# Side-chain swaps in a nanobody against a Methylobacterium YdcH family protein

The target, a YdcH family protein from an unclassified Methylobacterium (possibly one domain of it): MSHVPHELANEFPDQGGRIQALRQADGRFAALVERYHTINRAVHRMEARIEPVSDETERAARLERLRLKDEIARWLDAAPRGRQGAELAGH

The starting nanobody: QVQLQESGGGLVQAGGSLRLSCAASGSTISGAYLGWYRQAPGKQREFVAISGLTFTDSAGSVKGRFTISRDNAKNTVYLQMNSLEPEDTAVYYCNVDKGYDDYWGQGTQVTVSA

The site spans the target's helical stretches E34–M46 and T57–L68, the loop I50–S54 between them, and E7. The nanobody meets it with all three CDRs and framework residues Y37 and F47. Numbering is sequential along each chain, with no antibody scheme.

All structures and binding changes here are computed predictions, not measurements. Each candidate applies its swaps to the reference, the best nanobody so far.

## F55->Y/G99->D

What happens when two contact residues become more polar? Binder F55 rests against target I39, M46, T57, A60 and A61, while G99 hydrogen-bonds through its backbone to target T38 and R41. Computed binding goes down sharply, and the model cannot place the nanobody reliably. Either swap could be responsible.

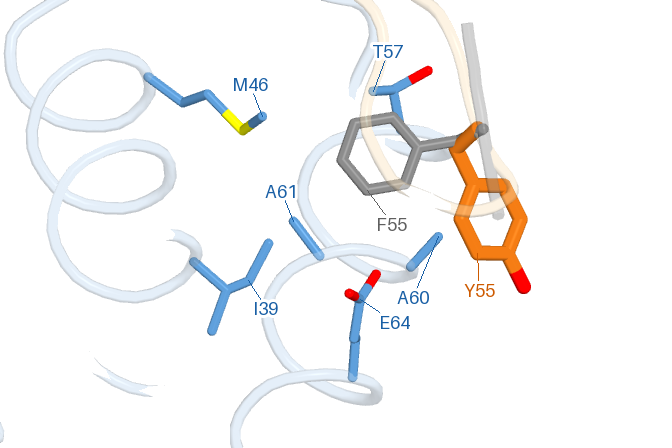
F55->Y laid onto the reference pose near target I39, M46 and A61, with the old side chain gray, the new one orange and target residues blue. The close-ups each come from a single predicted structure, whose polar contacts are dashed; only those that persist from model to model count as bonds in the text.

## T28->S

Does trimming a methyl group in CDR1 matter? Binder T28 has no lasting contact with the target. The swap is predicted to boost binding, and this candidate becomes the reference. S28 makes no lasting contact either, so the interface offers no explanation.

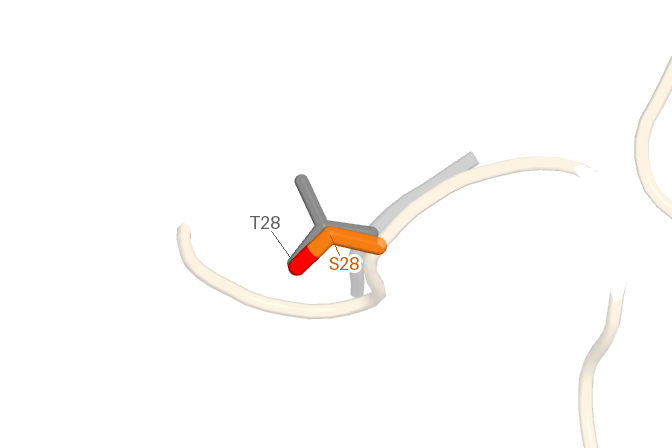
T28->S, with no target residue close enough to draw.

## F55->N

Can a small amide replace binder F55 against the patch around target I39 and M46? Predicted binding is much weaker, with no dependable pose. Asparagine probably suits this largely nonpolar surface poorly.

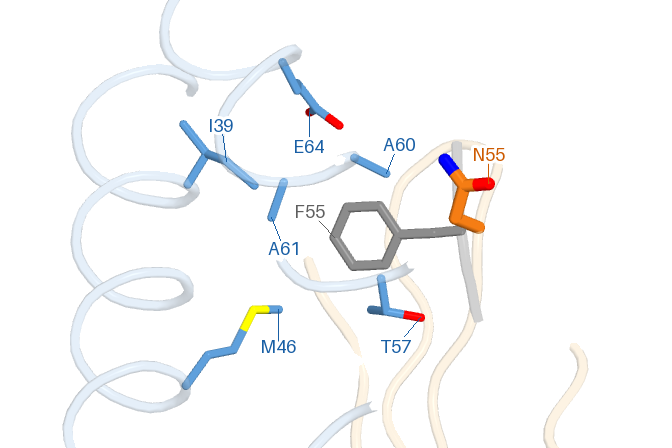
F55->N laid onto the reference pose near target I39, M46 and A61.

## I50->L/G99->L

How do two leucines fare? Binder I50 lies against target E51 and V53, and G99 bonds to T38 and R41. The pair is computed to be strongly unfavorable. L50 only grazes the target, and L99 touches target E34 instead of making the backbone bonds. New hydrogen bonds to target E64 apparently cannot compensate.

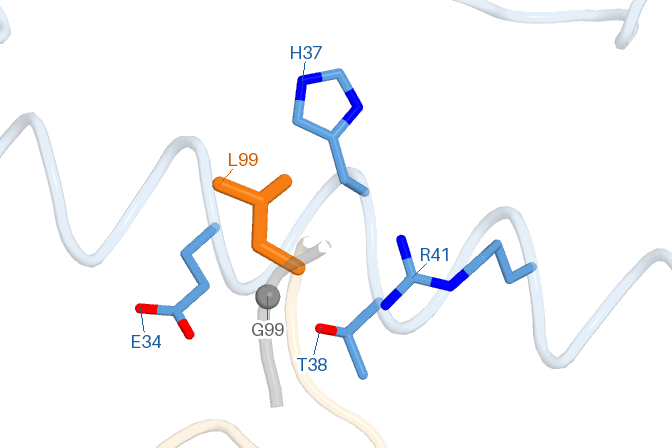
G99->L with target E34, H37, T38 and R41.

## T54->G/D97->A

What if two polar side chains are cut back? Binder T54 hydrogen-bonds to target E64, and D97 forms salt bridges with R41 and R45. Computed binding goes up, and both swaps enter the reference. G54 and A97 contribute little direct contact, but binder L53 now meets target T38 and I39, and Y100 bonds to E7. The loops may settle better, though neither swap can be credited alone.

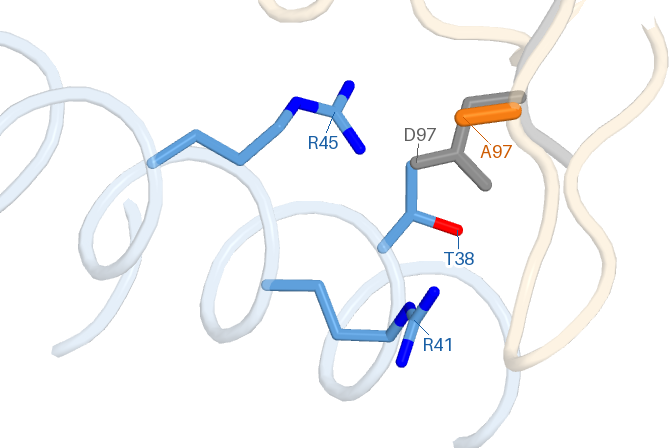
D97->A with target T38, R41 and R45.

## T56->Y/D57->W

Is there room for two aromatics in CDR2? Binder T56 brushes target T57, while binder D57 touches V53 and hydrogen-bonds to target S54 and T57. Predicted binding falls steeply, and no trustworthy pose emerges. Lost hydrogen bonds and added bulk are both plausible causes.

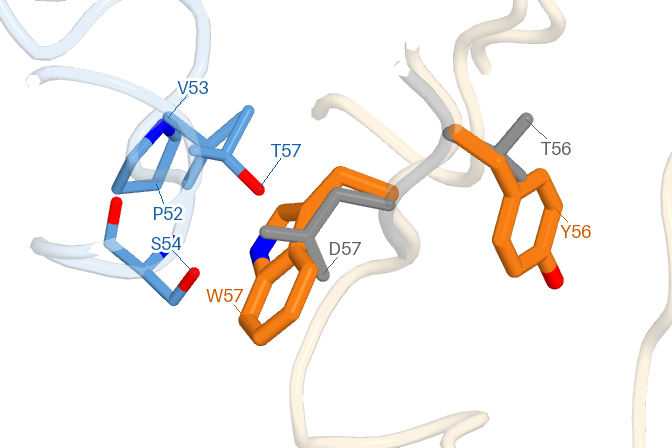
T56->Y/D57->W laid onto the reference pose near target P52, V53, S54 and T57.

## I50->L/G99->P

What about leucine paired with proline? Binder I50 contacts target E51 and V53, and G99's backbone bonds to T38. The swaps are predicted to diminish binding greatly. L50 just reaches target M46, P99 lies against E34 and H37, and binder Y33 loses its bond to E51. Proline lacks a backbone NH and restricts the loop, but I50->L is common to both unfavorable pairs and could be the cause.

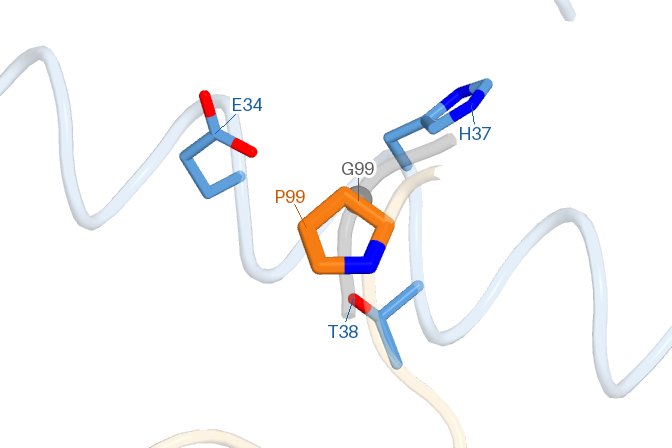
G99->P with target E34, H37 and T38.

## K98->Y

Does binder K98 need its charge where it leans on target E34? Computed binding is essentially unchanged, so the reference stays. Y98 also leans on E34, suggesting that the charge is dispensable.

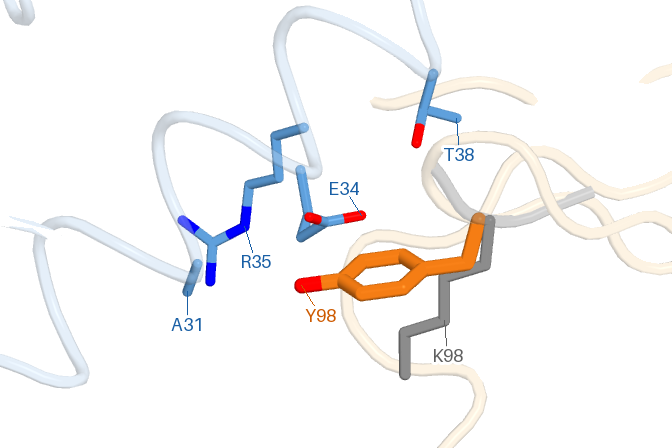
K98->Y with target E34, R35 and T38.

## D57->E

Can binder D57, bonded to target S54 and T57, grow by one carbon? Predicted binding is far weaker. The pose shifts, and E57 pairs with target R45 while sitting near the like-charged E51. Aspartate's exact reach seems to matter, since keeping the charge is not enough.

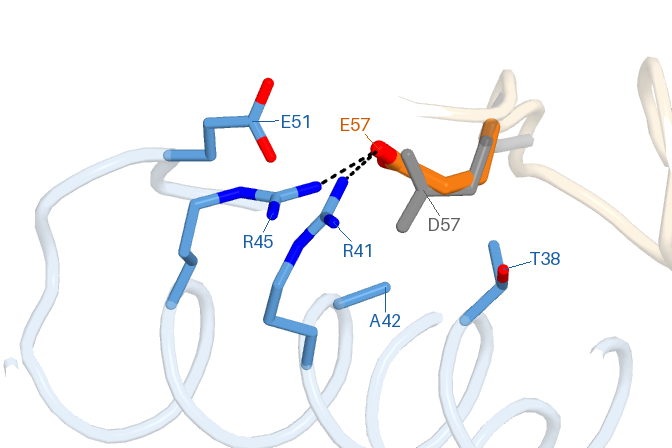
D57->E, with the old binder laid onto the new pose, near target T38, R45 and E51.

## D102->Y

What does tyrosine do in place of binder D102, which only skims target R41 and R45? Computed binding drops heavily, and the pose becomes uncertain. Such light contacts hardly explain this, although a negative charge near the arginines may help.

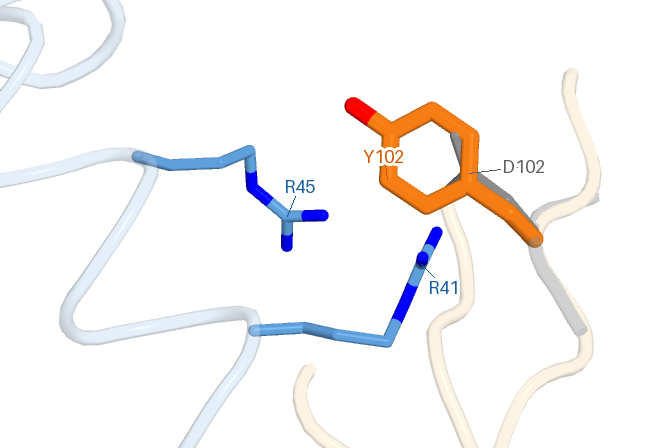
D102->Y laid onto the reference pose near target R41 and R45.

## L53->Q/A97->E

What follows from an amide at 53 and an acid at 97? Binder L53 sits against target T38 and I39, and A97 grazes T38 and R45. Predicted binding holds about level, and neither swap is kept. Q53 contacts target E64, and E97 forms salt bridges with R41 and R45. These exposed charge pairs may add little, or the swaps may offset each other.

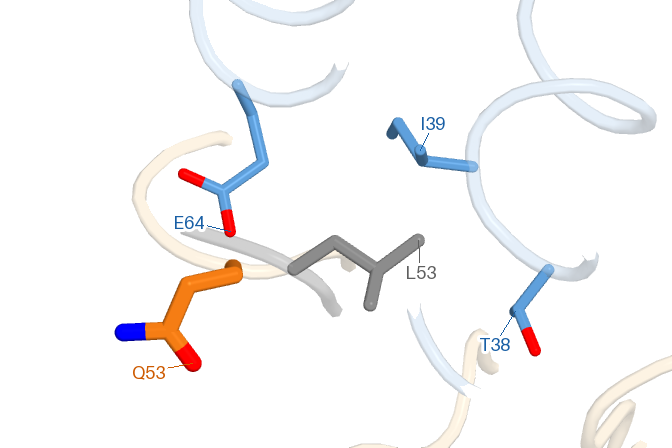
L53->Q with target T38, I39 and E64.

## F55->W/Y100->R

How do a larger ring and a positive charge fare? Binder F55 covers target I39, M46, T57 and A61, while Y100 bonds to E7 and H37 and touches R41. Computed binding goes down. W55 retains only M46 and T57, R100 only H37, and binder Y33 loses target E51. Any of these losses could contribute.

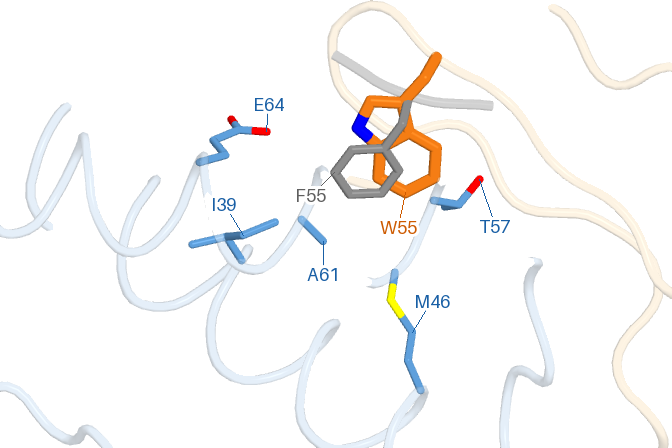
F55->W with target I39, M46, T57 and A61.

## L53->I/F55->W

And tryptophan alongside isoleucine? Binder L53 touches target T38 and I39, beside F55's patch. The combination is computed to be very unfavorable. I53 scarcely reaches target E64, W55 again keeps only M46 and T57, and binder Y33 again lets go of E51. The repetition suggests that tryptophan's bulk disturbs the fit.

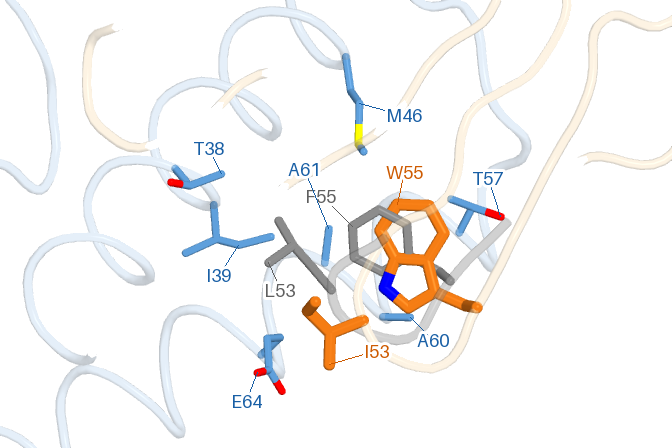
L53->I/F55->W with target T38, I39, M46 and T57.

## I50->V/K98->V

Can valines stand in for binder I50, against target E51 and V53, and K98, against E34? Predicted binding barely moves, leaving the reference in place. V50 keeps E51, V98 keeps E34, and binder N95, D101 and D102 gain bonds to the target's arginines. Valine shares isoleucine's branching near the backbone, which may suit position 50.

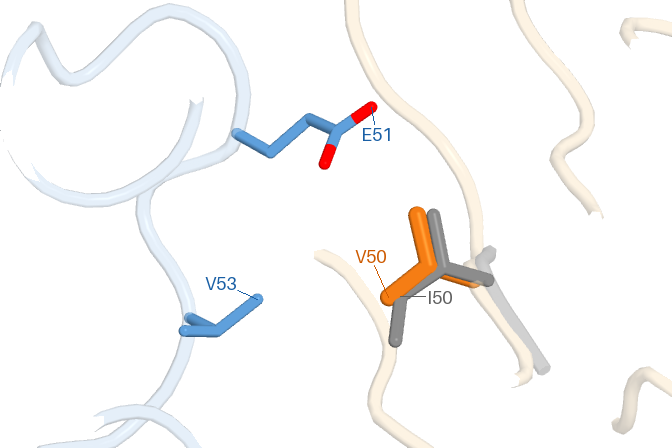
I50->V with target E51 and V53.

## D57->K

What does reversing the charge do to binder D57, the partner of target S54 and T57? It is predicted to diminish binding severely, with no reliable placement. Lysine is longer and cannot accept hydrogen bonds, which fits a need for a short acceptor here.

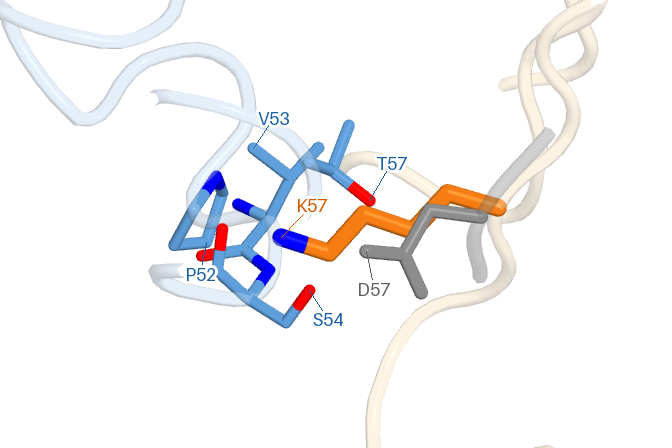
D57->K laid onto the reference pose near target V53, S54 and T57.

## L53->S/A97->G

What if both positions shrink? Binder L53 contacts target T38 and I39, and A97 brushes T38 and R45. Computed binding stays much the same, as does the reference. S53 meets target E64, while binder N95 and D102 bond to R45. Leucine's packing appears replaceable.

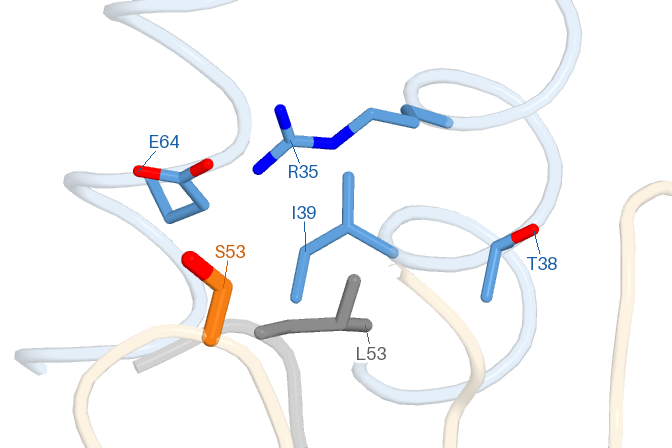
L53->S with target T38, I39 and E64.

## L53->Y/F55->I

What happens when CDR2's ring moves from 55 to 53? Binder L53 touches target T38 and I39, and F55 covers I39, M46, T57 and A61. Predicted binding is stronger, making this the reference. Y53 spans target R35, T38, I39, E64 and L68, while I55 rests on T57, A60 and A61. Tyrosine plausibly bridges the two helical stretches while isoleucine keeps a nonpolar contact, but their separate effects are unknown.

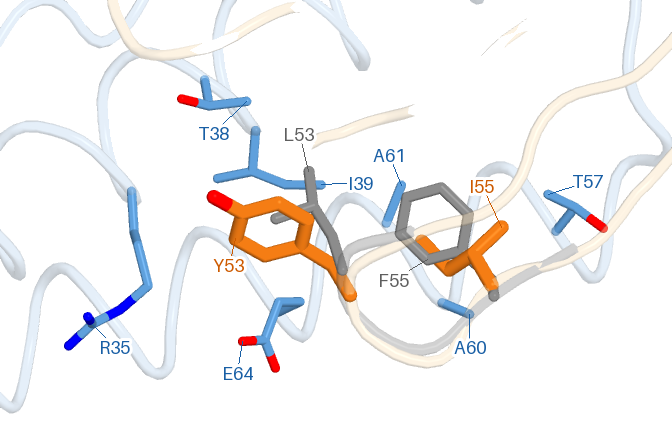
L53->Y/F55->I with target R35, I39, T57, A61 and E64.

## Y53->G/D102->V

How does the nanobody respond to glycine and valine here? Binder Y53 stretches from target R35 to L68, and D102 now forms a salt bridge with R41. Computed binding goes down a long way, and the model settles on no convincing pose. Removing the broad ring contact, the acid or both could account for it.

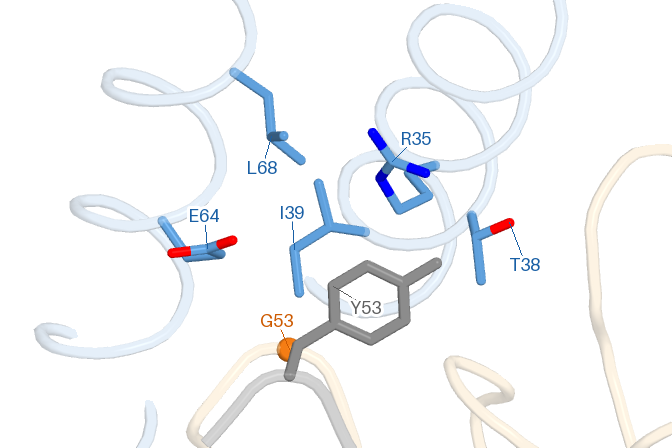
Y53->G laid onto the reference pose near target R35, I39, E64 and L68.

## The resulting design

The best design carries T28->S/L53->Y/T54->G/F55->I/D97->A. Its predicted binding is far stronger than the starting nanobody's, and its interface is modelled with confidence.

Its sequence: QVQLQESGGGLVQAGGSLRLSCAASGSSISGAYLGWYRQAPGKQREFVAISGYGITDSAGSVKGRFTISRDNAKNTVYLQMNSLEPEDTAVYYCNVAKGYDDYWGQGTQVTVSA

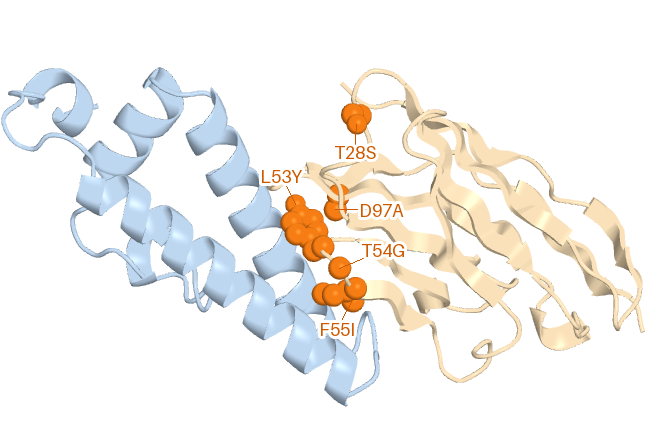
The final complex, with the target pale blue, the binder pale orange and the changed side chains as orange spheres.

## What this target wants

At the target's E51–S54 loop, the predictions favor a short aspartate at binder position 57, bonding to target S54 and T57. Binder Y33 and Y37 hydrogen-bond to E51, with F47 and I50 packing alongside. Valine at 50 appears tolerable, whereas leucine occurs only in unfavorable pairs.

Across the helices, they favor tyrosine at binder 53 together with a nonpolar, moderately sized isoleucine at 55. Asparagine at 55 is unfavorable, as are the pairs containing tyrosine or tryptophan there.

In CDR3, they favor keeping G99 close to target T38 and R41 and Y100 at E7 and H37, although both were changed only in pairs, and keeping aspartate at 102 near R41. Binder positions 97 and 98 are more forgiving. The predictions argue against lengthening D57, putting bulk at 99, or assuming that another salt bridge will improve binding.